Designing an antibody Fv against a LexA family protein

The binder covers a patch of helices and adjoining loops on a LexA family protein from Lactiplantibacillus, a surface that mixes charged, polar and nonpolar side chains. All structures and binding outcomes here are computational estimates, and none has been measured.

Target: MKAKRNHEMRDTIFRAWYEYYQASGIGPSYKELMVLTEIGSTSTIHRYINMLAEAGLIRYQPGKPRTVTMTTAGREYLEGMVIHD

Starting Fv: VH: DVQLQESGPSLVKPSQTLSLTCSVTGDSITYIFWSWIRKFPGNRLEYMGFVTLLGKAYYNPSLKSRISITRDTSKNQYYLDLNSVTTEDTATYYCANANLRYWGQGTLVTVSA VL: DIVLTQSPATLSVTPGNSVSLSCRASQSVYSNLHWYQQKSHESPRLLIKYASTLMSGIPSRFSGSGSGTDFTLSINSVETEDFGMYFCQQNQDDIYTFGGGTKLEIK

Numbering is sequential along each chain. Binder residues are marked VH or VL, and unmarked residues belong to the target. Each variant is compared with the parent, the best design so far.

1. Q: What happens with VH L53F and VL N91S?

A: Predicted affinity decreases sharply. In the parent, VH Leu53 in CDR-H2 rests against Leu57 and Tyr77, and VL Asn91 in CDR-L3 makes a backbone hydrogen bond to Arg59. Phenylalanine may crowd the leucine's site, but the variant cannot be placed reliably enough to tell.

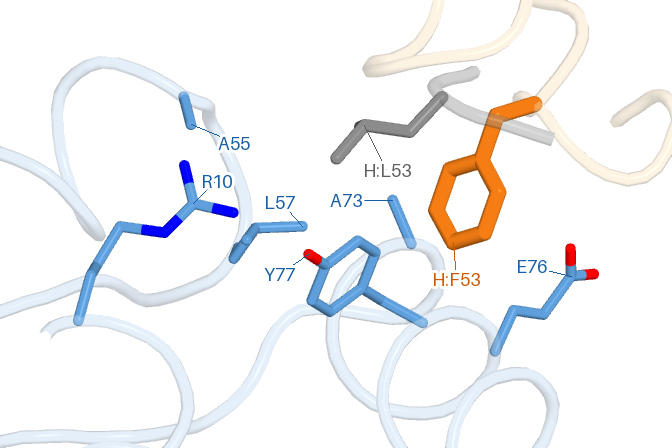
VH L53F near target Leu57 and Tyr77, with the old side chain gray, the new one orange and target residues blue. In every panel, a dashed line is a polar contact in that particular model; the text goes by what most predictions agree on, which may be fewer bonds.

2. Q: How do VH I32G and VL Y50P fare?

A: They are predicted to weaken binding greatly. VH Ile32 in CDR-H1 covers Ala55, and VL Tyr50 in CDR-L2 lies against Tyr60 and Pro62. Glycine and proline offer less surface and could reshape these loops, though no trustworthy complex emerges to confirm it.

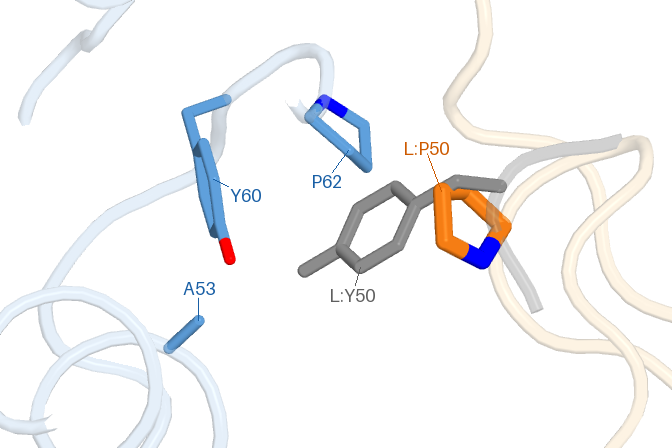
VL Y50P beside target Tyr60 and Pro62.

3. Q: What follows from VH D27W with VL Y30Q?

A: A large predicted loss. VH Asp27 only grazes Ala3 and His7, as VL Tyr30 does Gln61. The variant's placement is uncertain, and such faint original contacts do not explain the drop.

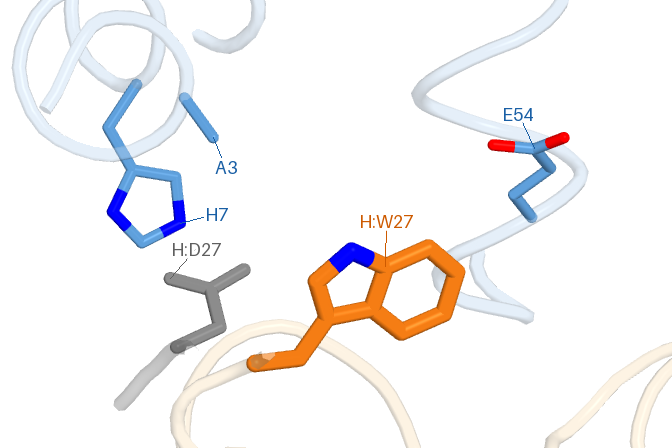
VH D27W near target Ala3 and His7.

4. Q: What about VH T52Y and VH Y58T?

A: This variant is expected to be a much weaker binder. Both original CDR-H2 residues hydrogen-bond to Glu76, with VH Thr52 also against Ala73 and VH Tyr58 against Thr72. Swapping them keeps the hydroxyls but probably misplaces them; the new arrangement cannot be modelled with confidence.

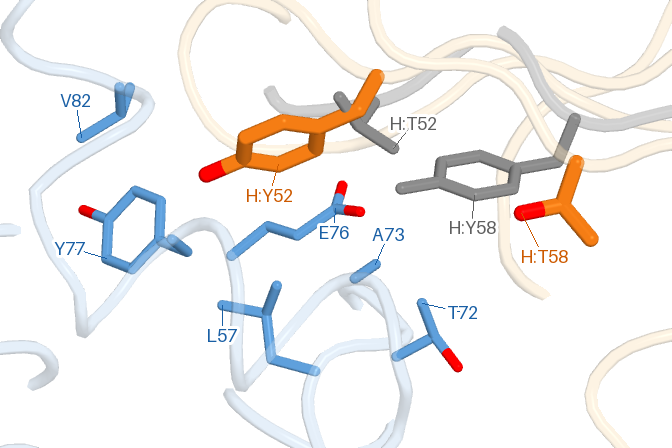
VH T52Y and VH Y58T around target Thr72, Ala73 and Glu76.

5. Q: How does the model judge VH Y31D with VH L53I?

A: As far less likely to bind. VH Tyr31 lies against His7 and makes a backbone hydrogen bond to Arg10, whereas aspartate holds no lasting contact. VH Ile53 leaves Leu57 and only brushes Tyr77. VH Ile32 reaches both instead, but VH Phe33 loses its backbone bond to Ala55, suggesting a shifted heavy chain.

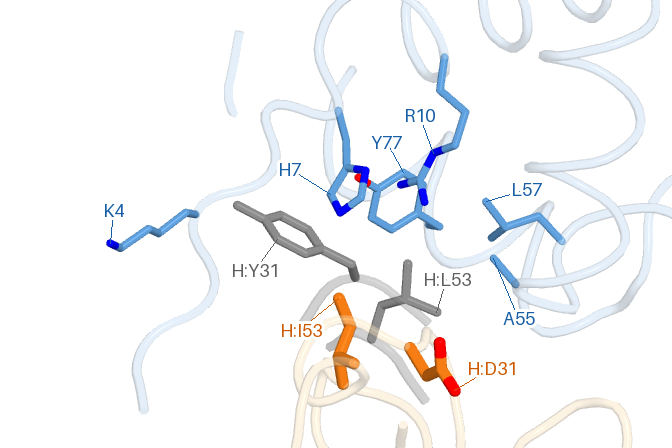
VH Y31D and VH L53I with target His7, Arg10, Leu57 and Tyr77.

6. Q: What do VH L53R and VH Y58W do?

A: Predicted affinity falls steeply, leaving no dependable binding geometry. Arginine would bring charge to the hydrophobic site at Leu57 and Tyr77, and tryptophan lacks the hydroxyl suited to bonding with Glu76. Either could be responsible.

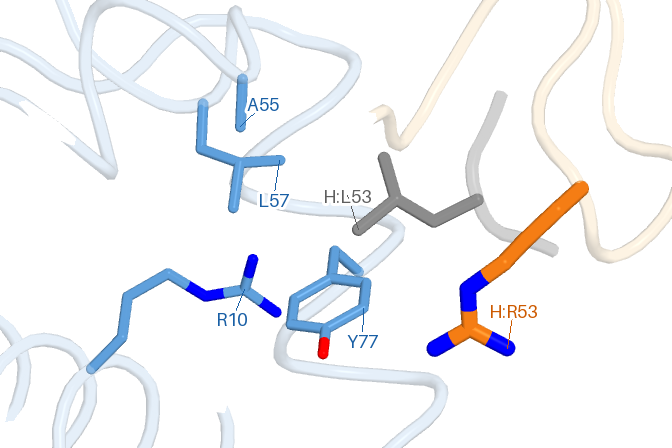
VH L53R near target Leu57 and Tyr77.

7. Q: What comes of VL Y30L and VL T53R?

A: A predicted gain, and this variant becomes the parent. VL Leu30 in CDR-L1 settles against Gln61, which tyrosine only skimmed. VL Arg53 in CDR-L2 lies along Pro62 and hydrogen-bonds to its backbone, where threonine made no stable contact. VL Ser31 adds a backbone bond to Gln61, while VL Lys49 loses its bond to Asn50. Fuller coverage of this target loop plausibly helps.

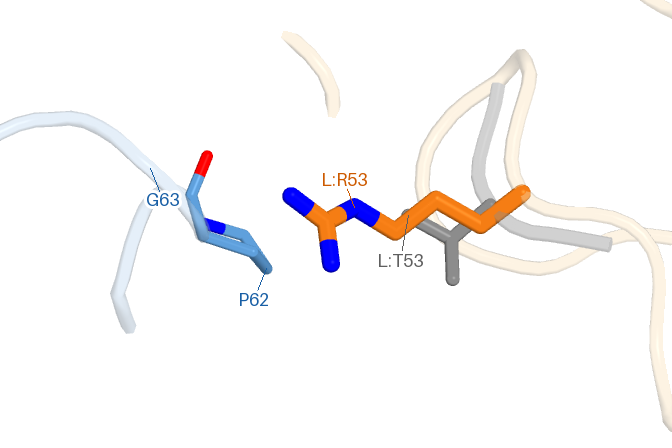
VL T53R beside target Pro62 and Gly63.

8. Q: How do VH R101Q and VL N32L compare with the parent?

A: They are predicted to strengthen binding, and both are kept. VH Arg101 in CDR-H3 no longer holds its starting salt bridge to Glu54, so little is given up; glutamine just grazes that residue. VL Asn32 skims Arg59, Tyr60 and Gln61, whereas leucine fits against Arg59, perhaps using the nonpolar stretch of its side chain.

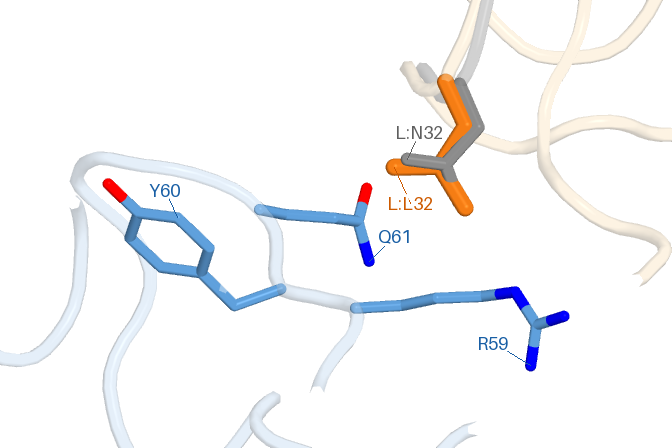
VL N32L with target Arg59, Tyr60 and Gln61.

9. Q: What is the effect of VH F33L with VL S31T?

A: Predicted affinity increases, making this the new parent. VH Leu33 keeps the backbone-to-backbone bond with Ala55 and the contact with Gly56, but gives up Ala73. VL Thr31 retains serine's hydrogen bond to Gln61 and shows the backbone bond too, while VL Asp94 loses packing against Thr72. These modest shifts do not reveal which change helps.

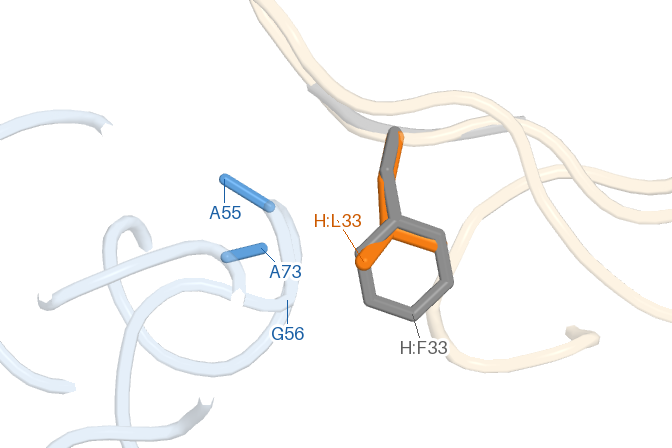
VH F33L near target Ala55, Gly56 and Ala73.

10. Q: Where do VH L33G and VL N91F lead?

A: To a much weaker predicted binder. Both positions keep their backbone bonds, to Ala55 and Arg59 respectively, but glycine leaves Gly56 uncovered. VH Ala98 also leaves Ala55, and links the parent has acquired, VH Asp27 to His7 and VL Lys49 to Glu54, break. Backbone bonds alone seem insufficient.

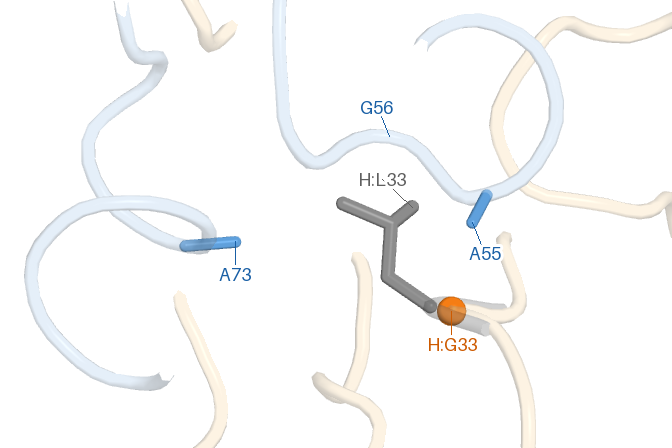
VH L33G with target Ala55 and Gly56.

11. Q: What happens with VH Y31S and VL R53T?

A: The variant is far less likely to bind, by the model. Serine loses tyrosine's hold on His7 and Arg10, and threonine drops arginine's contact with Pro62. VH Leu33 also loses its bond to Ala55, and VH Leu53 slips off Leu57. Both replacements may be too short.

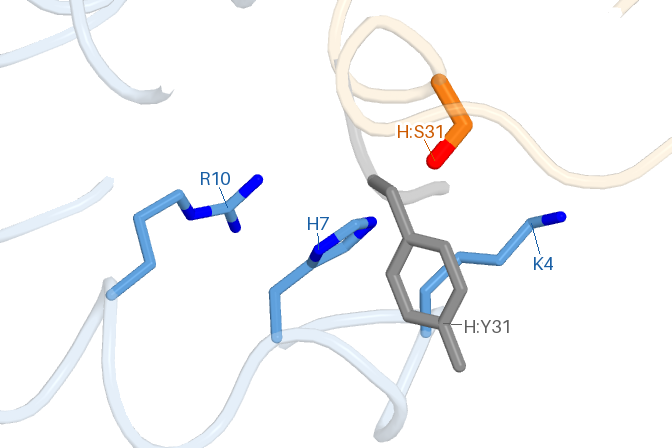
VH Y31S near target His7 and Arg10.

12. Q: How do VH I32T and VL D93T fare?

A: Predicted binding is essentially unchanged, and the parent stays. Threonine, branched like isoleucine, still covers Ala55. VL position 93 in CDR-L3 only brushes Arg59 with either residue, so its charge appears dispensable.

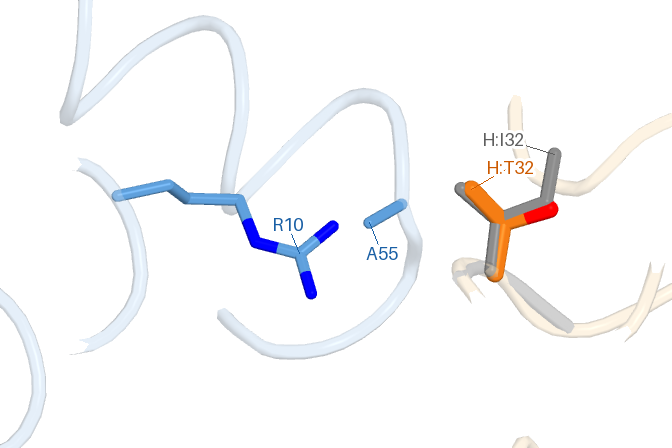
VH I32T beside target Arg10 and Ala55.

13. Q: What results from VL L30I and VL R53I?

A: Predicted affinity holds about level, so neither is adopted. The isoleucines preserve the contacts with Gln61 and Pro62, although VL Thr31 loses its backbone bond and VL Lys49 its salt bridge. Covering Pro62 may matter more than positive charge.

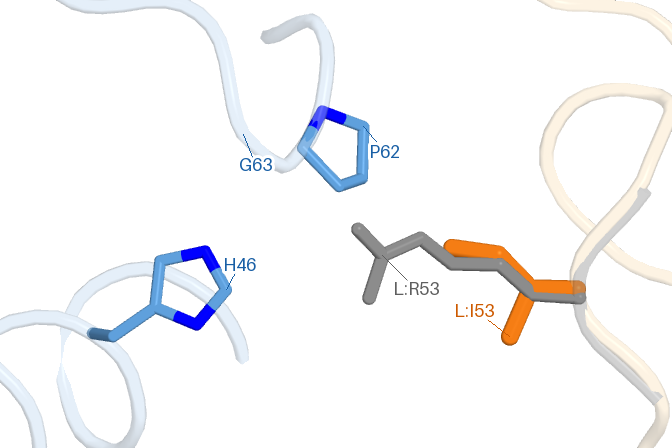
VL R53I near target Pro62 and Gly63.

14. Q: What about VL L32W with VL D93V?

A: The pair is predicted to weaken binding. Tryptophan extends leucine's Arg59 contact to Tyr60 and Gln61 and bonds to the Tyr60 backbone, while valine, like aspartate, only grazes Arg59. However, VL Thr31 loses its hydrogen bonds to Gln61, so the large ring may displace a useful neighbour.

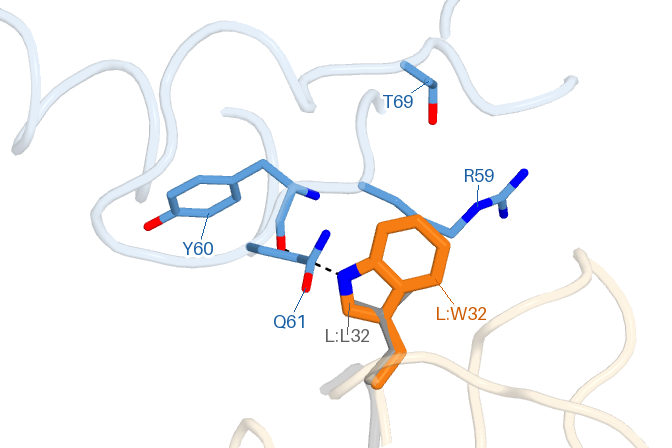
VL L32W with target Arg59, Tyr60 and Gln61.

15. Q: What do VH L33Y and VL D93E do?

A: They bring a large predicted loss. Tyrosine reaches Ala73 but forfeits leucine's Ala55 bond and Gly56 contact, while VH Leu53 and VH Leu54 leave Leu57 and Tyr77, respectively. Glutamate remains marginal at Arg59. Since phenylalanine kept the Ala55 bond, the added hydroxyl may be hard to accommodate.

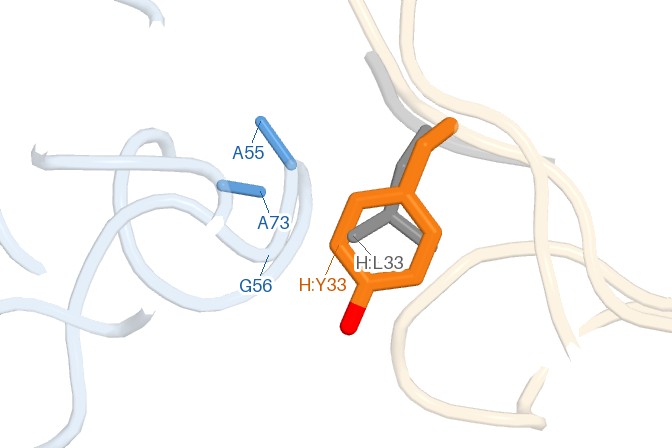
VH L33Y near target Ala55, Gly56 and Ala73.

16. Q: How do VH Y31F and VH L53V compare with the parent?

A: Predicted affinity decreases. Phenylalanine fails to hold tyrosine's contacts with His7 and Arg10, and VH Asp27 also releases His7. Valine keeps Tyr77 but misses Leu57. The missing hydroxyl, the shorter reach or both could account for it.

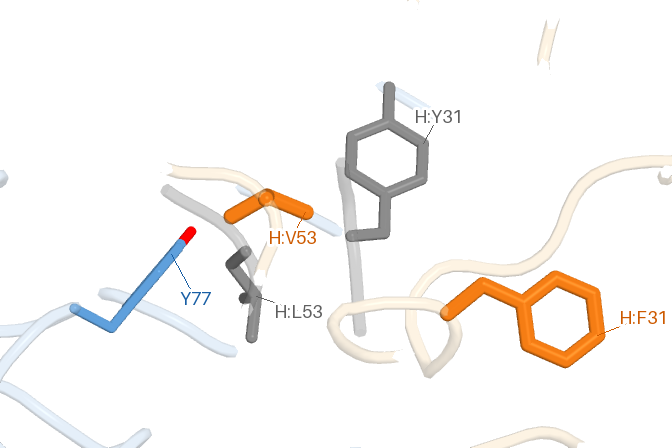
VH Y31F and VH L53V with target Tyr77, the old binder laid onto the new pose.

The best design is variant 9, carrying VH F33L and R101Q with VL Y30L, S31T, N32L and T53R. Its interface is modelled with confidence, and it is expected to be a much stronger binder than the starting Fv.

Final Fv: VH: DVQLQESGPSLVKPSQTLSLTCSVTGDSITYILWSWIRKFPGNRLEYMGFVTLLGKAYYNPSLKSRISITRDTSKNQYYLDLNSVTTEDTATYYCANANLQYWGQGTLVTVSA VL: DIVLTQSPATLSVTPGNSVSLSCRASQSVLTLLHWYQQKSHESPRLLIKYASRLMSGIPSRFSGSGSGTDFTLSINSVETEDFGMYFCQQNQDDIYTFGGGTKLEIK

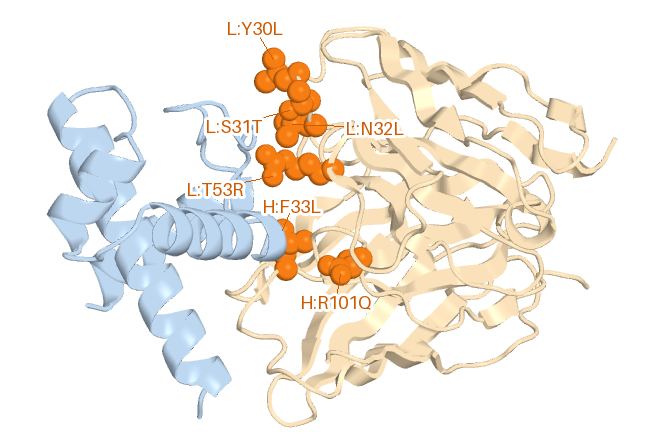
The final complex, with the target pale blue, the binder pale orange and side chains that differ from the start as orange spheres.

What does this target want? Because changes came in pairs, preferences at single positions remain inferences. On VH, the predictions favor Tyr31 at His7 and Arg10, a medium hydrophobic Leu33 that covers Gly56 and bonds to the Ala55 backbone, and Leu53 spanning Leu57 and Tyr77. They also favor keeping the hydroxyls of VH Thr52 and VH Tyr58 at Glu76.

On VL, they favor aliphatic residues at 30 and 32 against Gln61 and Arg59, a small hydrogen-bonding residue at 31, and arginine or isoleucine at 53 over Pro62. VL Asp94, never varied, links Arg59 and Thr72, alongside backbone bonds to Arg59 from VL Asn91 and VL Gln92.

Threonine appears tolerated at VH 32 and VL 93. The predictions argue against replacing VH Tyr31 or VH Leu53, placing glycine or tyrosine at VH 33, or adding bulk at VL 32 at the expense of the hydrogen bonds to Gln61.